Editing a nanobody against an Alteromonadaceae heme NO-binding domain-containing protein

Target sequence: MKGIIFQKLEMFVEQTWSEELWDELLLECNPKSGGAYTANALYDDNEFFQLVTSLCEKQGLEMVAAQRAFGQWLFAELLKMTPHDISGYTTTFSFLEAVENIVHVEVLKIHQDAVLPSFEFLEHSETHMKMVYRSPRQLCYFCEGLIEALAKHLNENISVRQIECEHEGHERCVLQLDRL

Starting nanobody, numbered sequentially like the target: DVQLVESGGGLVQPGGSLRLSCAASGRTKPLEVTGWFRQAPGKEREFVVAIDFVGFEYDAVSLEGRFTISRDNAKNTVYLQINSLRPEDTAVYYCASSKDFTIYVVSTPEGFSYWGQGTLVTVSS

Predicted starting complex, target first:
Amino acid sequence: MKGIIFQKLEMFVEQTWSEELWDELLLECNPKSGGAYTANALYDDNEFFQLVTSLCEKQGLEMVAAQRAFGQWLFAELLKMTPHDISGYTTTFSFLEAVENIVHVEVLKIHQDAVLPSFEFLEHSETHMKMVYRSPRQLCYFCEGLIEALAKHLNENISVRQIECEHEGHERCVLQLDRL
Amino acid sequence: DVQLVESGGGLVQPGGSLRLSCAASGRTKPLEVTGWFRQAPGKEREFVVAIDFVGFEYDAVSLEGRFTISRDNAKNTVYLQINSLRPEDTAVYYCASSKDFTIYVVSTPEGFSYWGQGTLVTVSS
């Protein structure tokens, strides 16, 4: 996982709760990085999950809620950072269909050996979409949070729910999106 | 145990505004989601709006943005601002919350563990 995501996790925790809480997470988890993350460097995914797990324990949150909330919060940060002009995408569904190409191109330019998340679209209409999410990181709820924030940014009310979830023993995450 | 107490309901004329409050007690950590439902006479409870612990808002499309939710963490209180009131907005408004809630059920009553007693909003012709 890239160091920028850990830097954003620190910002999320500090802005949502406190700097003291972030310091407590670092002390408890004692990550190999020492909590010093360089944006383009790669770090162990388990280090991220250990930090989020400790956050959940200290705050009385479920992992689902923490991932979704971080995804909702992170969308605004990613929007500031994107080199791609997304102003031409006026619907959530049109952006999601394009994101597979955008993510693959940008990640493969930097990390030729990277294992990439994949998106597949099983059904699409003006009012609903069914998409499959496969990733070794099992971040389906984080993805839901990002989609919800994207929809709100585009002034759309999109319901996002999982029909199948890897966290519930399924082989993949299947997301049902409905325009409300 | 979490207790939710609604206030701010009353009689209002069409085109008017009301601000409802939902005060939560009995919990030292933030609730994951707090929302508002309403129930008109003879109808099912219907989702109005919700806000999660990071301030992300969930709205019902049919309400055309006339309903705004906000929160005050220092007071452990969630507010519902209702603008441009119409006679069809007449209902009992219920505050609901969950501490163990999965986000994808926000629009259904079954996803909420705690409920207030309700506050009546009447919009007269």

All structures and outcomes here are computed predictions, and none has been checked by experiment.

1. Problem: The parent sequence, meaning the best design so far, has a salt bridge from Asp59 in CDR2 to target Lys152. What does the edit Asp59 to Tyr do? Solution: The variant underperforms in silico and cannot be placed reliably on the target. Neutral tyrosine probably cannot replace the attraction between carboxylate and lysine.

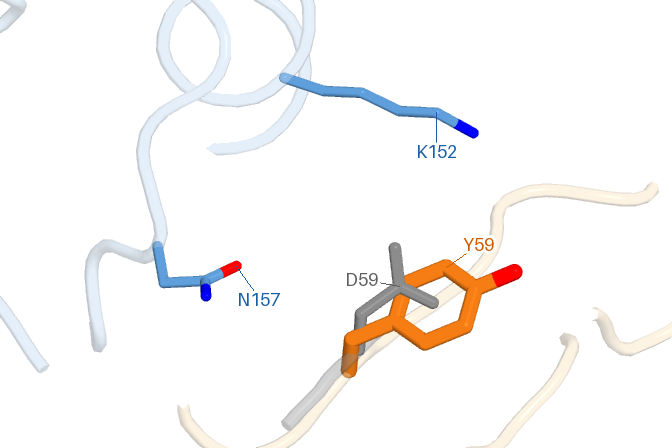
Asp59 to Tyr near target Lys152 and Asn157, with the old side chain gray, the new one orange and target residues blue. Dashes in these pictures mark polar contacts in a single prediction; the discussion ignores those that don't recur across predictions.

2. Problem: In CDR2, Phe53 rests on target Trp17, Leu61, Ala65 and Ala69; Phe56 on target Gln72, Glu148, Ala149 and Lys152; and Tyr58 hydrogen-bonds to target Gln72 and Glu148. Tyr104 in CDR3 grazes target Arg68. What follows from Phe53 to Gly, Phe56 to Tyr, Tyr58 to Trp and Tyr104 to Trp? Solution: Binding is far less likely, by the model, and no dependable complex emerges. Glycine presumably leaves a hydrophobic patch bare, though no edit can be singled out.

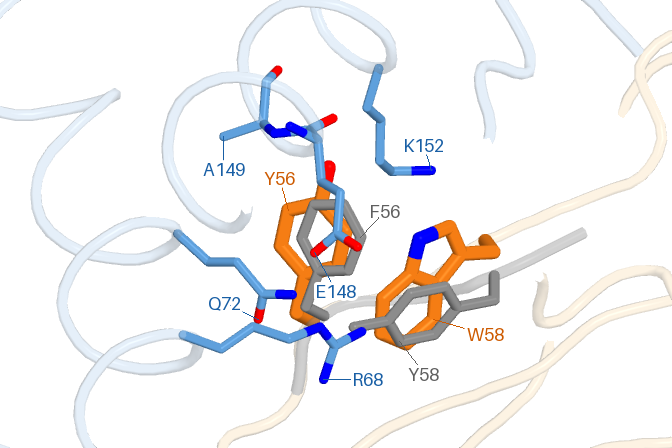
Phe56 to Tyr and Tyr58 to Trp, with target Arg68, Gln72, Glu148 and Lys152.

3. Problem: Lys29 in CDR1 brushes target Gly60. In CDR2, Asp52 hydrogen-bonds to target Gln72, Phe53 covers the patch around target Trp17, and Val54 meets target Phe12 and Ala69. How do Lys29 to Thr, Asp52 to Ile, Phe53 to Tyr and Val54 to Pro fare? Solution: Together they underperform heavily in silico, leaving the binding position uncertain. Changing three consecutive contact residues may distort CDR2.

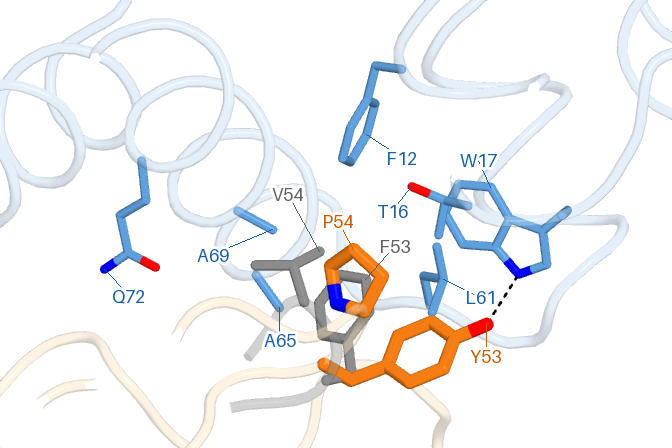
Phe53 to Tyr and Val54 to Pro, with target Phe12, Trp17, Leu61 and Ala69.

4. Problem: Arg27 in CDR1 makes no lasting contact, Phe56 and Tyr58 both engage target Gln72 and Glu148, and Tyr104 skims target Arg68. What about Arg27 to His, Phe56 to Gly, Tyr58 to Leu and Tyr104 to Phe? Solution: By the model, this variant is much less likely to bind, with no trustworthy placement. Losing two aromatic rings from CDR2 is a plausible cause, although the edits are not separated.

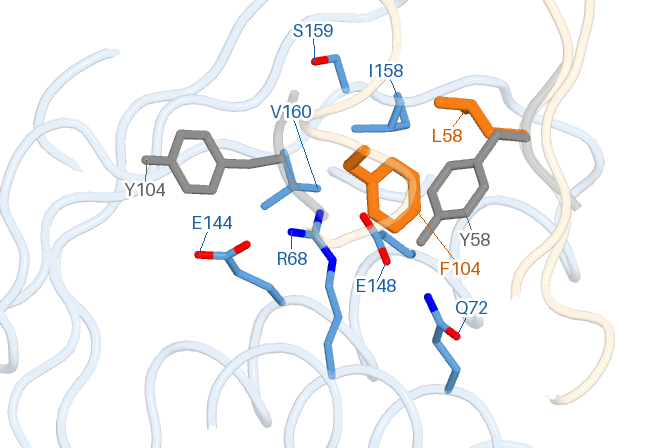
Tyr104 to Phe and Tyr58 to Leu, laid onto the parent's pose, with target Arg68, Gln72 and Glu148.

5. Problem: Lys99 in CDR3 has no consistent contact with the target. Does Lys99 to Tyr matter? Solution: It underperforms in silico, and the predicted complex becomes unreliable. The contacts do not explain why.

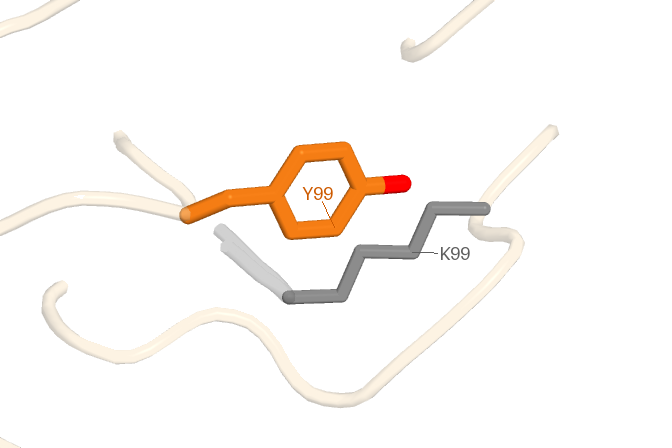
Lys99 to Tyr, with no target residue close enough to draw.

6. Problem: Glu32 in CDR1 lies against target Leu61 and Ala65 and hydrogen-bonds to the backbone of target Glu62. Glu57 in CDR2 grazes target Lys152, while Phe101 and Ile103 in CDR3 lack stable contacts. What do Glu32 to Ala, Glu57 to Thr, Phe101 to Asn and Ile103 to Ser achieve? Solution: The variant outperforms the parent sequence in silico, and all four edits carry forward. Ala32 only brushes target Ala65, and Asn101 brushes target Val64 and Ala65. Thr57 hydrogen-bonds to target Lys152 through backbone and side chain, while Ser103 hydrogen-bonds to target Glu144 and meets target Arg161. Small polar residues seem to suit these charged surroundings, but the credit belongs to the group.

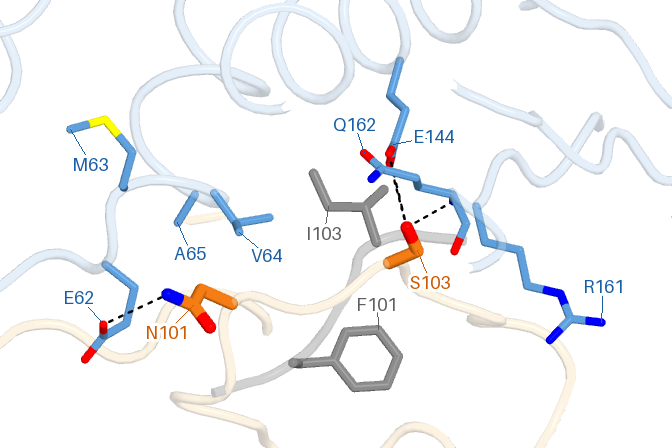
Phe101 to Asn and Ile103 to Ser, the old binder laid onto the new pose, with target Val64, Ala65, Glu144 and Arg161.

7. Problem: Val105 in CDR3 does not reliably reach the target. What does Val105 to Ile change? Solution: It performs about equally in silico and is not kept. Isoleucine also makes no lasting contact, which probably explains the tie. Elsewhere, binder Asp100 now touches target Glu62, bringing two negative charges together.

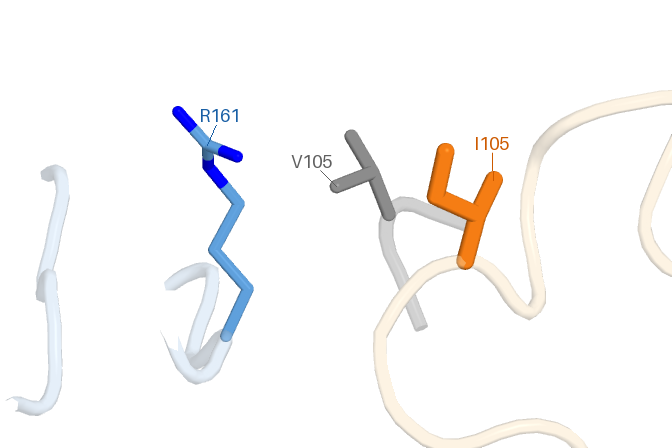
Val105 to Ile, with target Arg161.

8. Problem: Tyr58 in CDR2 hydrogen-bonds to target Gln72 and Glu148. What happens with Tyr58 to His? Solution: Binding becomes far less likely, by the model, which finds no convincing arrangement. Histidine can form hydrogen bonds, but it is shorter and probably cannot reach the partners of the tyrosine hydroxyl.

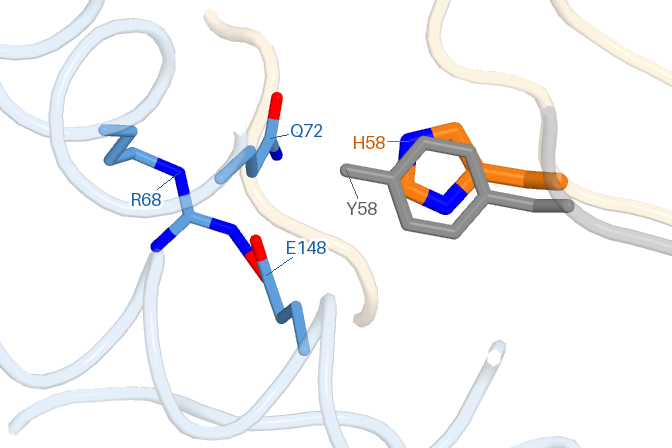
Tyr58 to His, with target Arg68, Gln72 and Glu148.

9. Problem: Asp52 in CDR2 hydrogen-bonds to target Gln72. What is the effect of Asp52 to Pro? Solution: The edit underperforms by a wide margin in silico, with no dependable complex. Proline removes the carboxylate and restricts the backbone, which may misplace the neighbouring Phe53 and Val54.

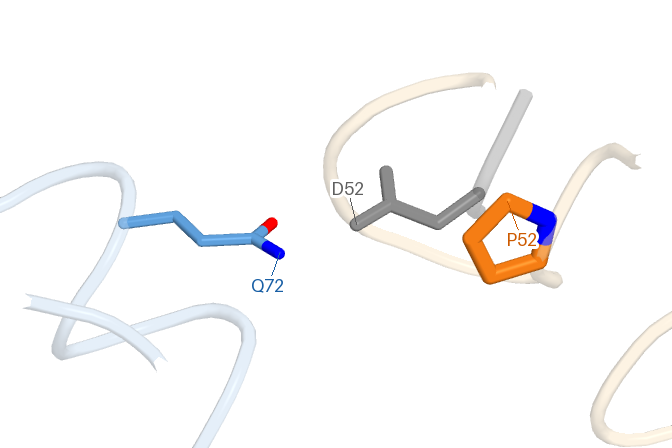
Asp52 to Pro, with target Gln72.

10. Problem: Pro30 in CDR1 skims target Gln59 and Leu61, and Asn101 skims target Val64 and Ala65. Tyr58 bonds to target Gln72 and Glu148, and Asp59 pairs with target Lys152. How do Pro30 to Ile, Tyr58 to His, Asp59 to Asn and Asn101 to Ile fare? Solution: The variant is much less likely to bind, by the model, and its placement is uncertain. His58 caused a large drop alone and could account for this one, so little is learned about the other edits.

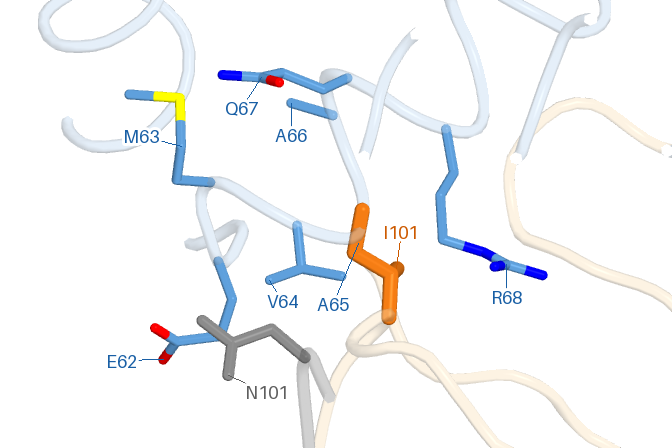
Asn101 to Ile, laid onto the parent's pose, with target Val64, Ala65 and Arg68.

11. Problem: Thr57 in CDR2 holds target Lys152 through backbone and side-chain hydrogen bonds. What does Thr57 to Leu do? Solution: In silico it matches the parent sequence, which stays. Leucine keeps the backbone bond, and binder Ser103 gains contact with target Ser159. The threonine hydroxyl therefore appears dispensable.

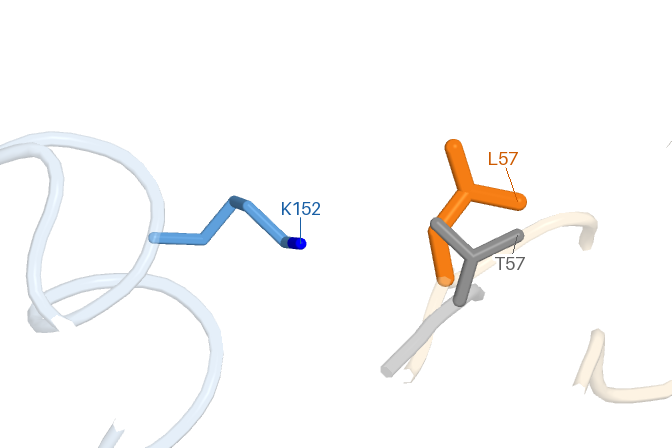
Thr57 to Leu, with target Lys152.

12. Problem: Pro30 in CDR1 lightly contacts target Gln59 and Leu61. What follows from Pro30 to Gly? Solution: The variant greatly outperforms in silico and becomes the parent sequence. Gly30 forms a backbone-to-backbone hydrogen bond with target Gln59. Elsewhere, binder Phe53 reaches target Phe12, and binder Tyr58 and Asn101 hydrogen-bond to target Arg68. Glycine offers flexibility and an amide hydrogen that proline lacks, probably letting the loop settle against the end of the target helix.

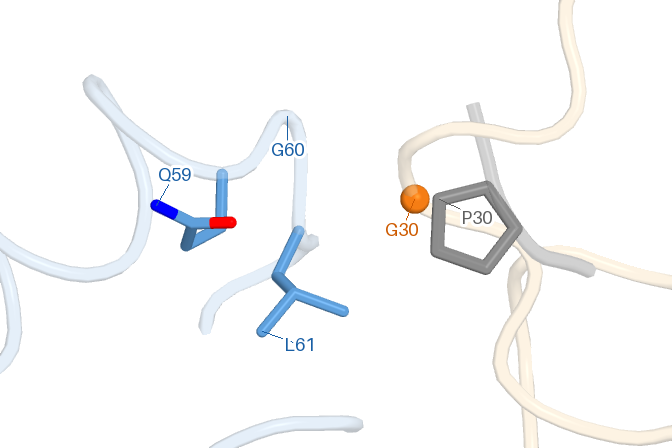
Pro30 to Gly, with target Gln59, Gly60 and Leu61.

13. Problem: Phe56 in CDR2 sits against target Gln72, Glu148, Ala149 and Lys152. How does Phe56 to Val fare? Solution: By the model, binding is far less likely, and no reliable complex forms. Valine is hydrophobic too, but probably too short to span these helical residues as the ring does.

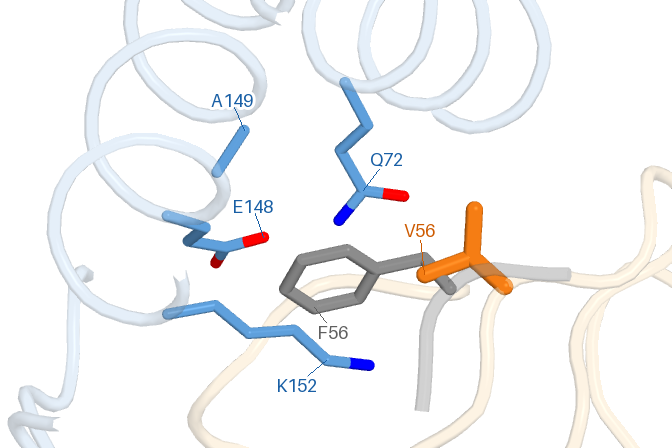
Phe56 to Val, with target Gln72, Glu148, Ala149 and Lys152.

14. Problem: Thr102 in CDR3 leans on target Arg68. What does removing a methyl group, Thr102 to Ser, do? Solution: It outperforms the parent sequence in silico and is carried forward. Ser102 only grazes target Arg68, Glu148 and Val160, but its neighbours gain: Asp100 forms a salt bridge with target Arg68, and Ser103 lies against target Glu148 and bonds to it through the backbone. Binder Phe53 loses target Phe12, and Tyr58 loses its bond to target Arg68. The smaller residue probably lets CDR3 seat more favorably.

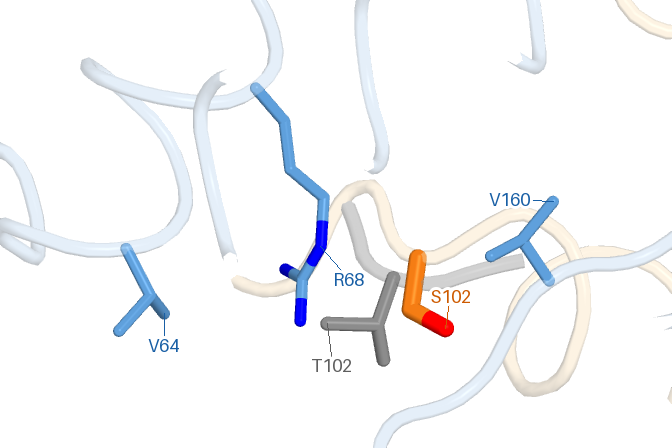
Thr102 to Ser, with target Val64, Arg68 and Val160.

15. Problem: Lys29 bonds to the backbone of target Lys58 and touches target Gln59. Phe53 covers target Thr16, Trp17, Leu61 and Ala69. In CDR3, Lys99 brushes target Glu62 and Ala65, and Thr108 makes no lasting contact. What about Lys29 to Arg, Phe53 to Ile, Lys99 to Tyr and Thr108 to Arg? Solution: The variant is about as likely to bind, by the model, and is not adopted. Arg29 keeps the lysine's contacts and adds target Gly60 and a bond to the backbone of target Glu57. Ile53 loses only target Thr16, while positions 99 and 108 remain peripheral. Largely preserved contacts may explain the tie. The cost of Tyr99 in trial 5 seems to depend on context.

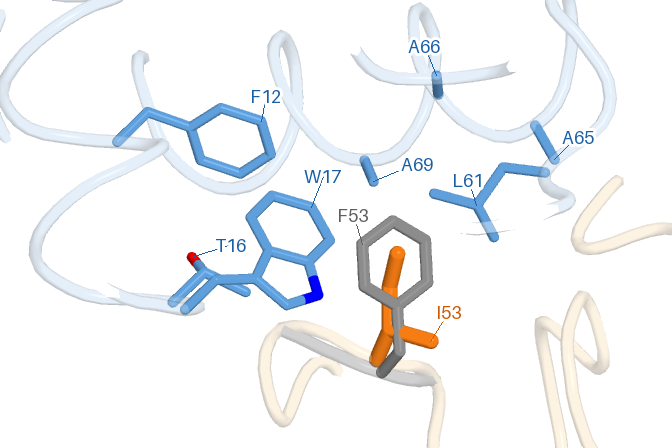
Phe53 to Ile, with target Thr16, Trp17, Leu61 and Ala69.

16. Problem: Phe53 in CDR2 rests on target Thr16, Trp17, Leu61 and Ala69. What does Phe53 to Ile do alone? Solution: It runs level in silico, so the parent sequence stands. Isoleucine keeps all but Thr16, and binder Val54 gains target Trp73. This patch appears to accept hydrophobic bulk with or without a ring.

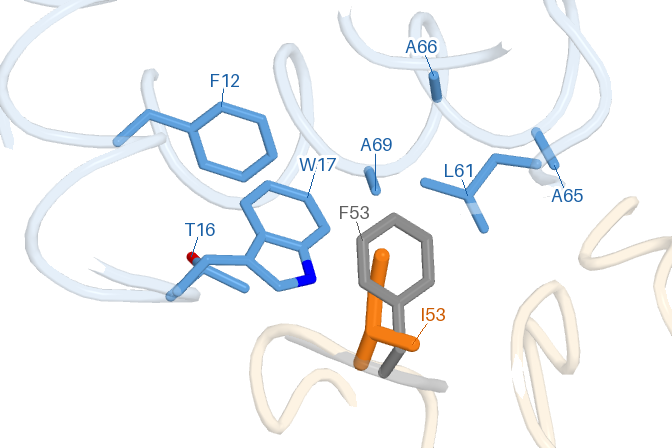
Phe53 to Ile alone, with target Phe12, Trp17, Leu61 and Ala69.

17. Problem: Phe56 spans target Gln72, Glu148, Ala149 and Lys152. What results from Phe56 to Pro? Solution: The variant underperforms severely in silico. Proline keeps only target Gln72 and Lys152. Binder Tyr58 now touches target Lys152, but Thr57 loses a hydrogen bond to that lysine, Asp59 loses its salt bridge, and framework Val61 leaves target Asn157. As with valine, a small side chain probably underfills the site, and here the neighbouring contacts loosen too.

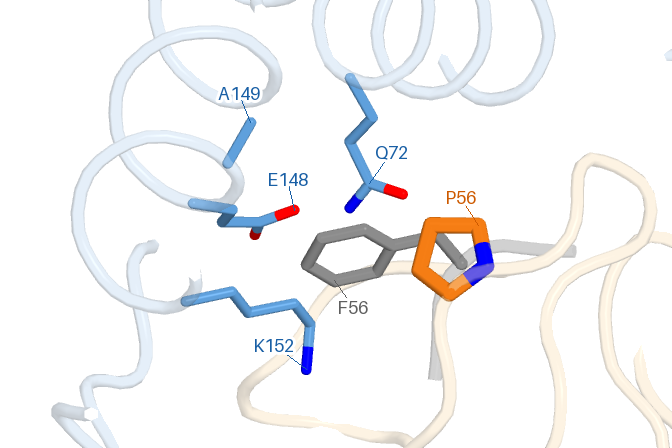
Phe56 to Pro, with target Gln72, Glu148, Ala149 and Lys152.

18. Problem: Gly30 bonds to the backbone of target Gln59, and Asp52 grazes target Ala69 and Gln72. Asn101 touches and hydrogen-bonds to both target Ala65 and Arg68, while Tyr104 lies against target Arg161. How do Gly30 to Arg, Asp52 to Glu, Asn101 to Ser and Tyr104 to Glu fare? Solution: Binding is much less likely, by the model, with no credible placement. Arginine may crowd CDR1 and serine may fall short of asparagine's partners, but neither explanation is tested separately.

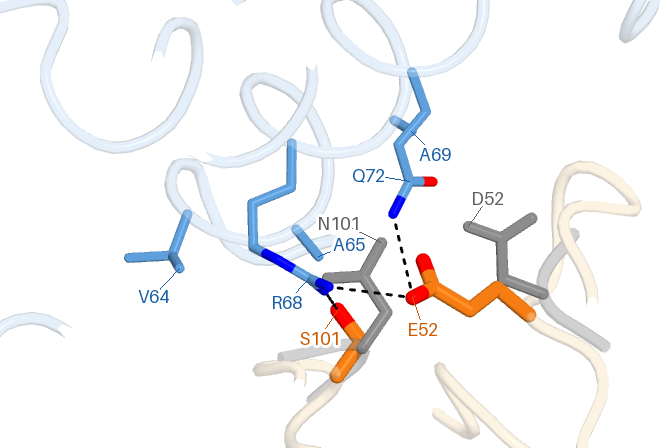
Asn101 to Ser and Asp52 to Glu, with target Ala65, Arg68, Ala69 and Gln72.

The best design comes from trial 14. It carries Pro30 to Gly, Glu32 to Ala, Glu57 to Thr, Phe101 to Asn, Thr102 to Ser and Ile103 to Ser, and it far outperforms the starting nanobody in silico, with a confidently predicted interface.

Final sequence: DVQLVESGGGLVQPGGSLRLSCAASGRTKGLAVTGWFRQAPGKEREFVVAIDFVGFTYDAVSLEGRFTISRDNAKNTVYLQINSLRPEDTAVYYCASSKDNSSYVVSTPEGFSYWGQGTLVTVSS

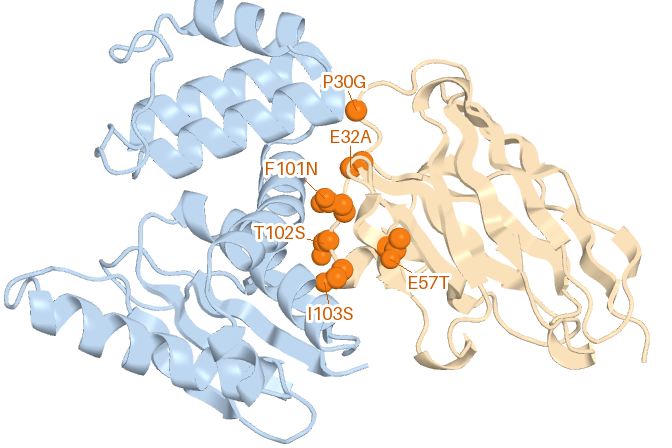
The final complex, with the target pale blue, the binder pale orange and side chains that differ from the start as orange spheres.

Against this target, the predictions favor a CDR2 that combines hydrophobic cover with well-placed polar groups. Phenylalanine or isoleucine at 53, together with Val54, covers target Phe12, Trp17, Leu61 and Ala69. Position 56 favors the large ring of phenylalanine, and 58 a tyrosine that reaches target Gln72. Target Lys152 is held by the charge of Asp59 and the backbone of position 57, while framework Val61 rests on target Asn157 and Leu180.

In CDR1, the predictions favor glycine at 30 against target Gln59, beside a long basic residue at 29. In CDR3, they favor a small serine at 102 among polar neighbours: Asp100 and Asn101 engage target Arg68, and Ser103 bonds to target Glu148 and the backbone of target Val160. Tyr104 adds contact with target Arg161. The single edits argue against shrinking Phe56, shortening Tyr58 to histidine, replacing Asp59 with tyrosine, or having proline at 30 or 52.